# Design review: a nanobody against the Ichthyocystis putative glutathione-S-transferase

Target sequence: MIEICSEEFPLGTVIALEELSVPYKIVKRVTNEKSLPPINYKQCYIVDTAPSGSTDHIYVHGSCAILEYLSDKYRMLIPDNYLDLLDTKQWLYWYCSYLEPFMPGIMGLSPLSIDKSSLLDRFSKINRQLERKKFLARLYSIADIVFYTAYKRFRQAYSDHSHYYSNLEEWMSTIEKRPAAVRAIEKAAASSH

Starting nanobody, numbered sequentially along the chain: QVQLQESGGGLVQAGGSLRLSCAASGNIDSIYIMGWYRQAPGKERELVAGINSRGVTRYADSVKGRFTISRDNAKNTVYLQMNSLKPEDTAVYYCAVGSYTGGFDEGDYDYWGQGTQVTVSS

The predicted pose of the binder on its target:
């Protein structure tokens, strides 16, 4: 069983688990966070109570590590040939290095630690990279899932800028139409009651 | 461009077996998913079975336990072994291949075969 521990609705992890058709539940752990592995800013982690090759539960922290763990365990959402895998990983690690640190500021949970023009420039470059491309890498992957959640938040915070990012808008529409994304978004809406 | 060549369809009595094959050729360097869909007259096309390059499989509930999908990655060929056939299995069967690493949704397949008729008489 995959258990997700998160303060915010974990949209990216839920999209991935819906794509994988893997049973999961979202749990709240408000009183015993100190009994978990060291907590970083994210506070989002998963517990795998039935890991491959172990009788112990596995705790995975961080959005990128969670998505890599799931794709490796279930053998989906990440390519298995060397060049496509490298392409996917470069996008995934770019997100975690150059975009993820600013997501709390974008969501209004903390002050933005990068000036607005630099953030807009990063999305402008991603938008250019998506010209005539269906996905960030050659193949649909966990990179698209995590970037989709980032762009969705950015678009909500900077709605006046969406008309400058036509490739990102088209790409986002492609991801949102996927049945797994539809189910995950519906669960997110239901959980906000 | 990818070309798909299907074979193995035909007429069979209920309870019988057939084996479908589909070989992919052309620009095949990243075929990740392969699968079989079917369409009966007046019905929507539906998934029968899918398989990815790592051996993960998916089956429609109606064929689970009777049909087996397999693939030969070296030959870029997908097979569907159909056992215990029923008249309800009568349809045109389409081979499909795609480069997506996601699930087995119909939209994940980029190339489709011409279809082969399977007819199961009662």
């Amino acid at each position: 069983m995959i258990e997700i521990c998160s303060e915010e609705f974990p949209l990216g992890t839920v999209i991935a688990l819906e794509e994988l058709s893997v049973p999961y539940k979202i749990v709240k752990r408000v009183t015993n966070e100190k009994s978990l592995p060291p907590i970083n800013y994210k506070q989002c982690y998963i517990v795998d109570t039935a890991p491959s090759g172990s009788t112990d539960h596995i705790y995975v922290h961080g959005s990128c590590a969670i998505l890599e763990y799931l794709s490796d365990k279930y053998r989906m959402l990440i390519p298995d040939n060397y060049l496509d895998l490298l392409d996917t990983k470069q996008w995934l690690y770019w997100y975690c290095s150059y975009l993820e640190p600013f997501m709390p500021g974008i969501m209004g949970l903390s002050p933005l630690s990068i000036d607005k023009s630099s953030l807009l420039d990063r999305f402008s470059k991603i938008n250019r990279q998506l010209e005539r491309k269906k996905f960030l890498a050659r193949l649909y992957s966990i990179a698209d899932i995590v970037f989709y959640t980032a762009y969705k938040r950015f678009r909500q915070a900077y709605s006046d800028h969406s008309h400058y990012y036509s490739n990102l808008e088209e790409w986002m529409s492609t991801i949102e139409k996927r049945p797994a994304a539809v189910r995950a978004i519906e669960k997110a809406a239901a959980s906000s009651h | 461009q990818v070309q798909l060549q299907e074979s193995g369809g035909g007429l069979v009595q209920a309870g019988g077996s057939l084996r479908l094959s589909c070989a992919a050729s052309g620009n095949i360097d990243s075929i990740y998913i392969m699968g079989w869909y079917r369409q009966a007259p007046g019905k929507e096309r539906e998934l029968v079975a899918g398989i990815n390059s790592r051996g993960v499989t998916r089956y429609a509930d109606s064929v689970k336990g009777r049909f087996t999908i397999s693939r030969d990655n070296a030959k870029n060929t997908v097979y569907l072994q159909m056992n215990s056939l029923k008249p309800e299995d009568t349809a045109v069967y389409y081979c499909a291949v795609g480069s997506y690493t996601g699930g087995f949704d119909e939209g994940d397949y980029d190339y489709w075969g011409q279809g082969t008729q399977v007819t199961v008489s009662s």

All structures and binding outcomes here were computed rather than measured.

## The three CDRs at the target surface

With R58K+T101F, the binder's predicted engagement with the target was impaired relative to the starting design. In CDR3, T101 had paired backbone to backbone with target L77, hydrogen-bonded to the Y140 backbone and rested against L77, P79 and L139. R58, in CDR2, had only grazed the target. The variant could not be placed reliably; phenylalanine may have been too bulky, though neither change was isolated.

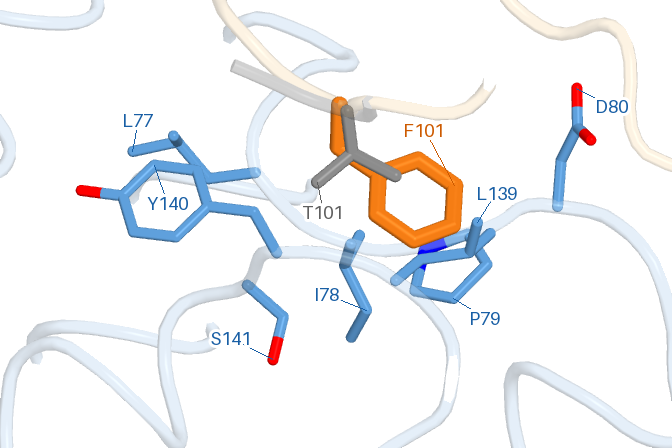
T101F, with the variant laid onto the earlier pose near target L77, P79 and Y140 (old side chain gray, new orange, target residues blue). Throughout, dashed lines are the polar contacts of just the one model drawn; the description keeps to bonds found in a majority of the models.

Carrying Y32N+S53G, the nanobody was predicted to be a weaker binder than the starting design, which remained the current lead. Y32 in CDR1 had brushed target R75, M76, I78 and D80, while S53 in CDR2 had hydrogen-bonded to D80. No dependable pose emerged, and losing either the ring or the serine hydroxyl could have been responsible.

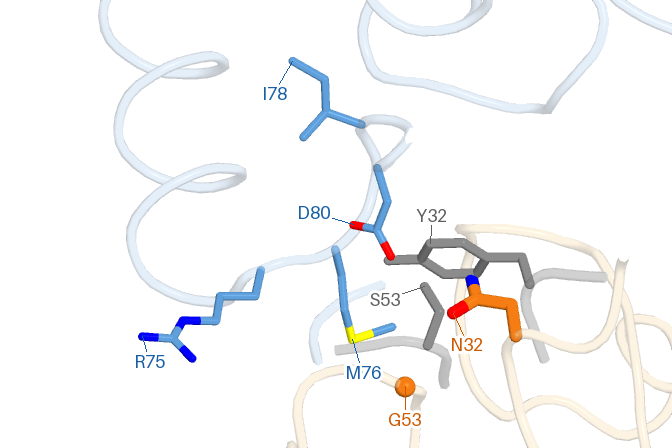
Y32N+S53G beside target R75, M76, I78 and D80.

Y32F destabilized the modelled complex. It removed only a hydroxyl from a residue at the margin of the interface, yet left the binder's placement uncertain. The tyrosine's faint contacts did not explain this.

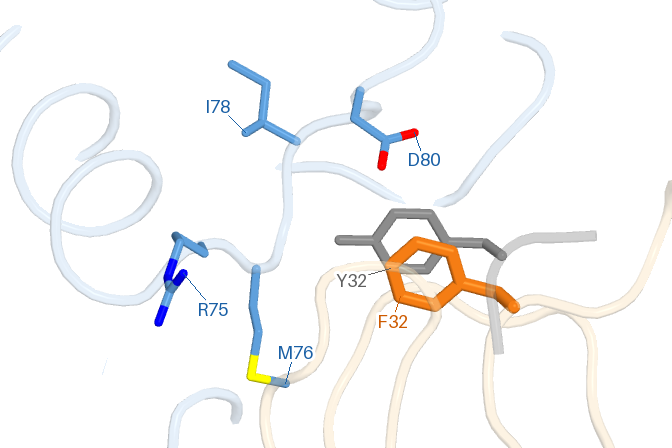
Y32F with target R75, M76, I78 and D80.

Swapped into the current lead, Y100W impaired predicted binding. This CDR3 tyrosine had hydrogen-bonded to target K134 and leaned on K134 and F135. Tryptophan is larger and lacks the hydroxyl, so it may have fitted poorly, but there was no trustworthy pose to check.

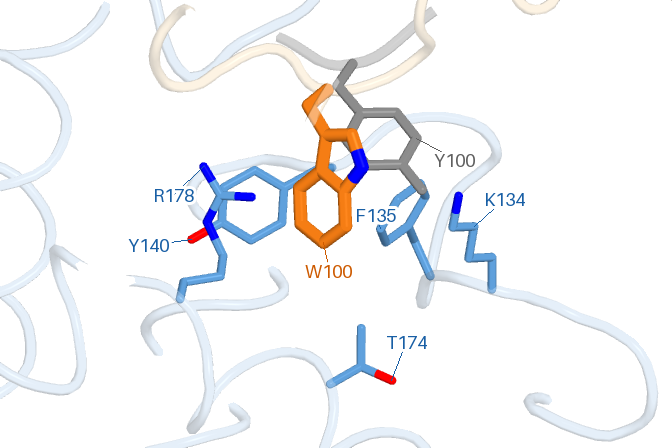
Y100W near target K134, F135, Y140 and R178.

When the binder took on Y32A+R54F, its computed engagement was impaired. R54 in CDR2 had lain against target R75 and D80, close to the positive charge of R75. Phenylalanine removed that like-charge pairing but also the side chain's ability to donate hydrogen bonds, while alanine removed the Y32 ring. The pose was unresolved, and the two effects could not be separated.

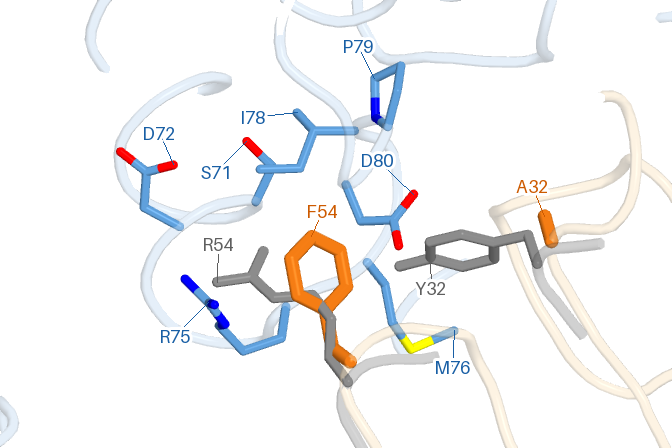
Y32A+R54F around target R75, M76, I78 and D80.

Carrying S53F, the nanobody was expected to bind more weakly than the current lead. A bulky ring replaced the serine that had hydrogen-bonded to target D80, and no reliable placement was found. A nonpolar group plausibly made a poor neighbour for that carboxylate.

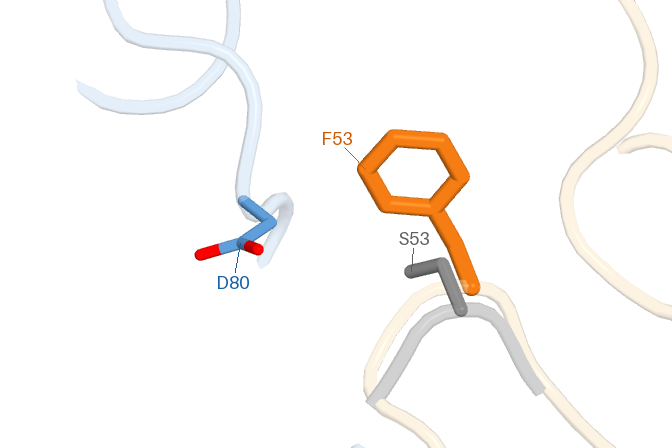
S53F next to target D80.

## CDR1, CDR3 and the target surface around P79 and L139

I31D greatly stabilized the modelled complex, and the variant became the current lead. I31 in CDR1 had made no lasting contact. The aspartate sat against target P79, D80 and L139 and hydrogen-bonded to the backbone of D80 and N81. A short carboxylate is well suited to accepting bonds from backbone amides, which apparently outweighed the nearby negative charge of target D84.

The surrounding interface also rearranged. Binder D29 gained a salt bridge with target R138, and binder R54 gained hydrogen bonds to the backbone of target I78 and P79 while losing its close approach to the charge of R75. Two hydrogen bonds disappeared: binder N52 to the target R75 backbone, and binder S53 to target D80.

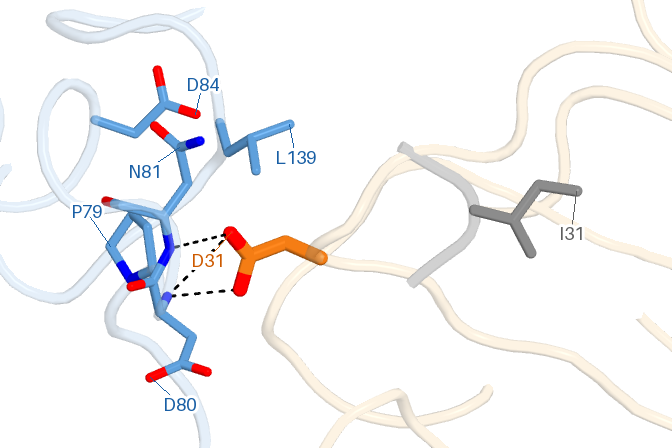
I31D, with the old binder laid onto the new pose, among target P79, D80, N81, D84 and L139.

Introduced into this new lead, T101L+D108W severely impaired predicted binding. Leucine lacked the hydroxyl and compact shape of the threonine lodged between target L77 and Y140. Tryptophan could not keep the salt bridge from D108, also in CDR3, to target R178. Either loss might explain why the variant found no clear pose.

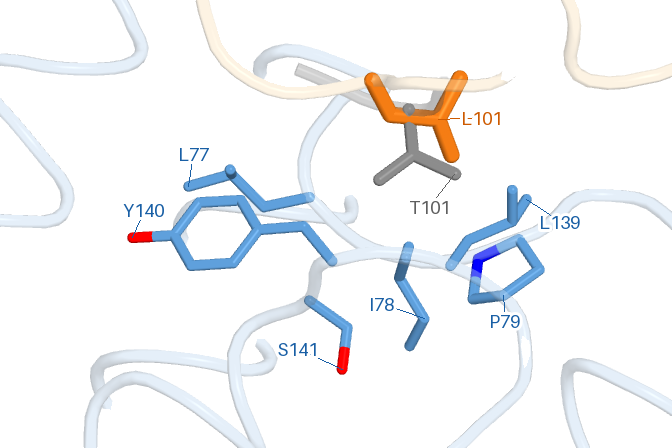
T101L beside target L77, I78, P79, L139 and Y140.

With D31N+E106A, the binder's modelled engagement was impaired. Asparagine still touched target P79 and L139 and bonded to the D80 backbone, but it no longer nestled against D80, and its bond to N81 was no longer to the backbone. Position 106 in CDR3 made no persistent contact before or after. This suggested that a carboxylate suited the target loop better than a neutral amide, though an indirect effect of E106A remained possible.

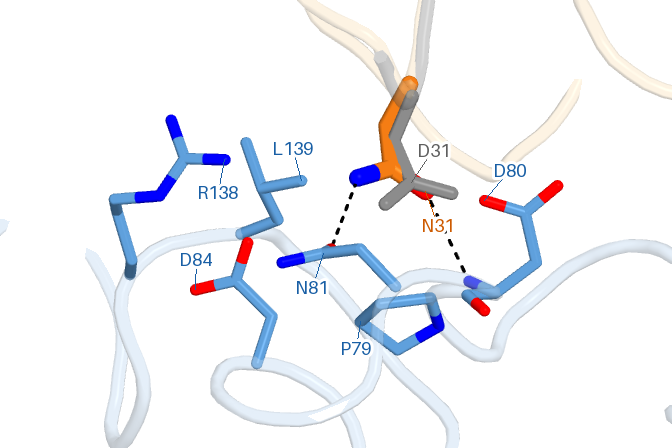
D31N among target P79, D80, N81 and L139.

Carrying D29I+Y100E, the nanobody was predicted to be a far weaker binder than the current lead. Isoleucine could not form the CDR1 salt bridge to target R138. In this lead, binder Y100 had hydrogen-bonded to target E19 and R178 and rested on Y140 and R178, so glutamate may have brought a repelling charge near E19. Without a credible pose, both explanations stayed open.

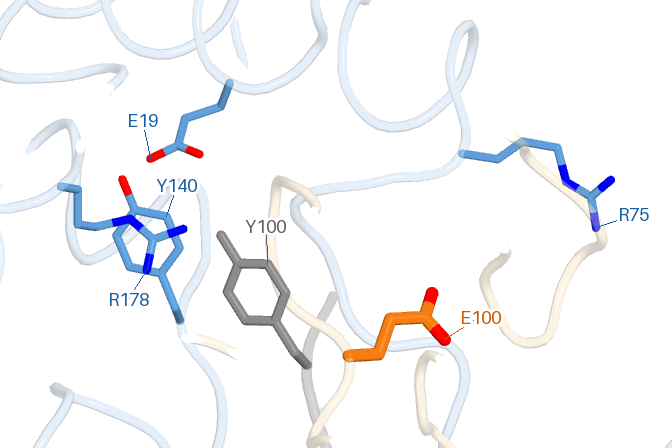
Y100E near target E19, R75, Y140 and R178.

## The target loop from R75 to N81

D31R+N52D strongly destabilized the computed complex. Arginine put a long hydrogen-bond donor where binder D31 had bonded to the backbone of target D80 and N81. N52 in CDR2 had only skimmed target R75 and M76. Position 31 therefore seemed the likelier cause, but it was not isolated and the variant's placement was uncertain.

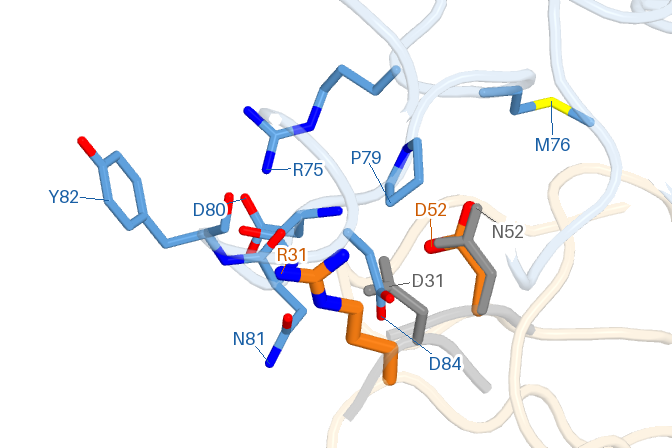
D31R+N52D, with the variant laid onto the earlier pose, near target R75, M76, D80, N81 and D84.

Swapped into the current lead, R54F+G102S sharply impaired predicted binding. Binder R54 had formed a salt bridge with target D80 and hydrogen bonds to the backbone of I78 and P79, none of which a phenyl ring could supply. G102 in CDR3 had lightly touched target M76 and L77, and serine may have crowded or stiffened that turn. No convincing pose was obtained.

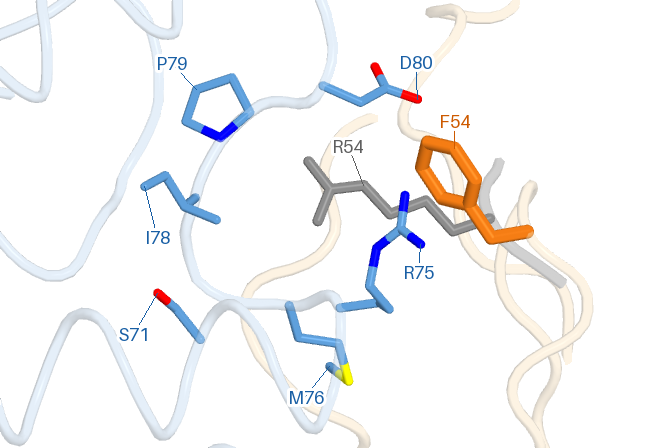
R54F beside target R75, I78, P79 and D80.

## CDR2 and CDR3 from target E19 and S21 across to D80

When the binder took on R58K+Y100G, its predicted engagement was enhanced, and both changes joined I31D in the current lead. Binder R58 had hydrogen-bonded to the backbone of target L20, whereas lysine bonded to S21. Glycine gave up the tyrosine's contacts with target E19, Y140 and R178 and merely grazed L139. Binder D105 also lost a salt bridge to target R178. These contacts did not explain the gain; glycine may have let CDR3 settle more comfortably, but neither change was tested alone.

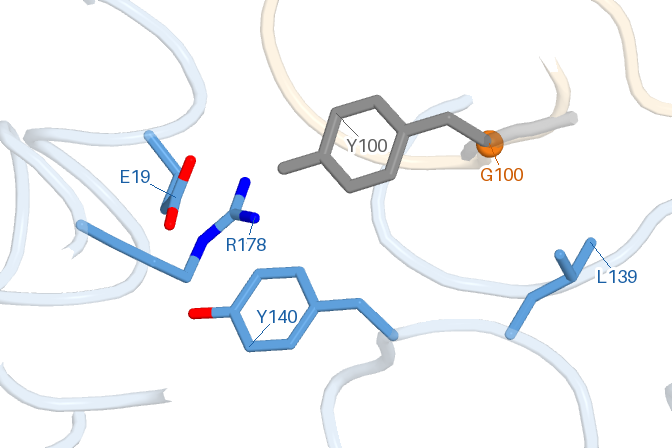
Y100G with target E19, L139, Y140 and R178.

Carrying R54S, the nanobody was expected to bind far more weakly than this new lead. Serine was uncharged and probably too short to reproduce the arginine's bonds to target I78, P79 and D80, and the binder lost its well-defined placement. This single change isolated the importance of R54 and agreed with both variants containing R54F.

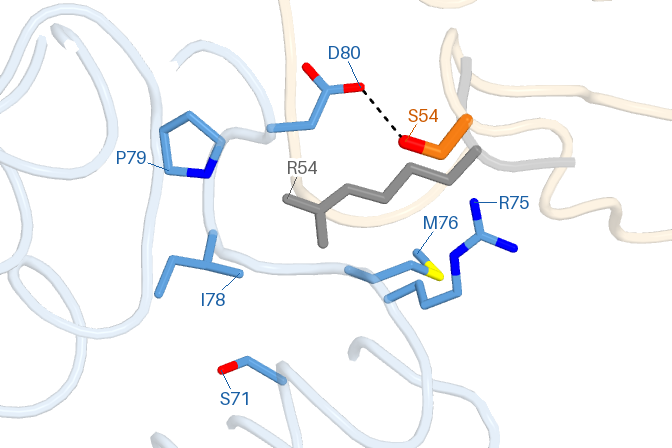
R54S near target R75, I78, P79 and D80.

T101S greatly destabilized the modelled complex. Serine kept the hydrogen bonds to the backbone of target L77 and Y140 and still lay against L77 and I78, but it lost contact with P79 and L139. The salt bridge from binder D105 to target R178 returned without making up the difference. Threonine's methyl group apparently filled a small nonpolar space, one that leucine and phenylalanine may have overfilled.

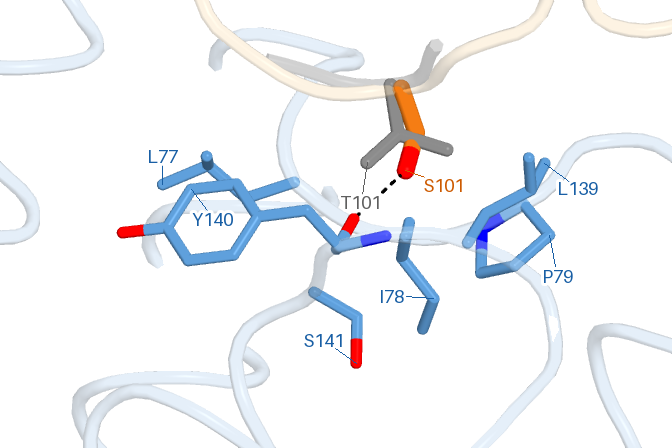
T101S among target L77, I78, P79, L139 and Y140.

Placed in the current lead, K58R+G103I impaired computed binding. Arginine traded the hydrogen bond with target S21 for the earlier one to the L20 backbone. In CDR3, isoleucine pressed against target M76, where glycine had only brushed E19, M76 and R178. Binder R54 gained a bond to the target R75 backbone, and binder D105 again bridged to target R178. The added contacts did not account for the decline, which might have reflected lost loop flexibility or a preference for lysine at position 58.

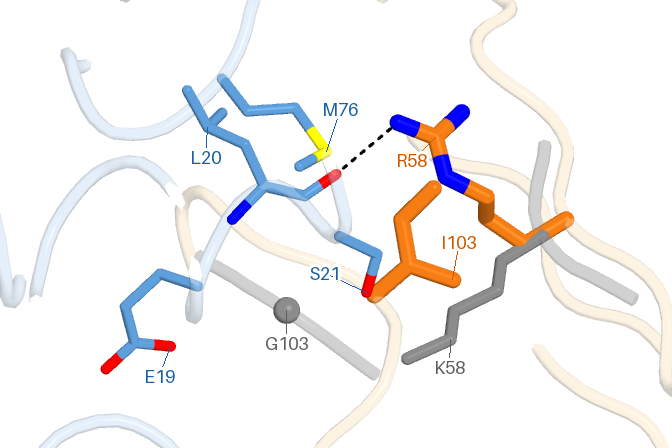
K58R+G103I beside target E19, L20, S21 and M76.

## The whole interface

The best design carried I31D+R58K+Y100G. It had a confidently modelled interface and was predicted to bind far better than the starting nanobody.

Final sequence: QVQLQESGGGLVQAGGSLRLSCAASGNIDSDYIMGWYRQAPGKERELVAGINSRGVTKYADSVKGRFTISRDNAKNTVYLQMNSLKPEDTAVYYCAVGSGTGGFDEGDYDYWGQGTQVTVSS

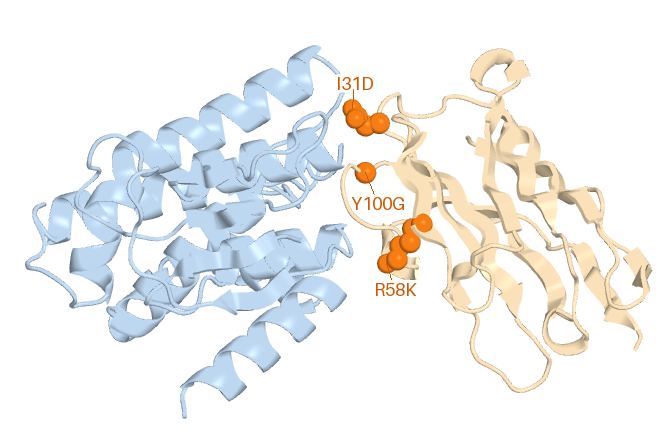
The final complex, with the target pale blue, the binder pale orange and side chains that differ from the start as orange spheres.

The predictions favored a binder that gripped the target loop from R75 to N81, largely through its backbone, together with neighbouring L139 and Y140. Three binder positions had the clearest support. Position 31 favored aspartate, bonding to the backbone of target D80 and N81. Position 54 favored arginine, long enough to reach the I78 and P79 backbone while pairing with D80. Position 101 favored threonine, offering both a hydroxyl and a small nonpolar surface.

Around that core, the best model kept salt bridges from binder D29 to target R138 and from binder D108 to target R178, with binder V56 and F104 covering target M76. None of these was tested alone. Lysine at 58 and glycine at 100 were favored as a pair.

The predictions argued against shortening R54 or resizing T101 and, in the starting design, against replacing Y32 or putting large rings at 53 and 100. Paired changes also cautioned against giving up the carboxylate at 31 or the glycines at 102 and 103. Extra contacts were an unreliable guide: the salt bridge from binder D105 to target R178 vanished as predicted binding improved, and returned in variants that fared worse.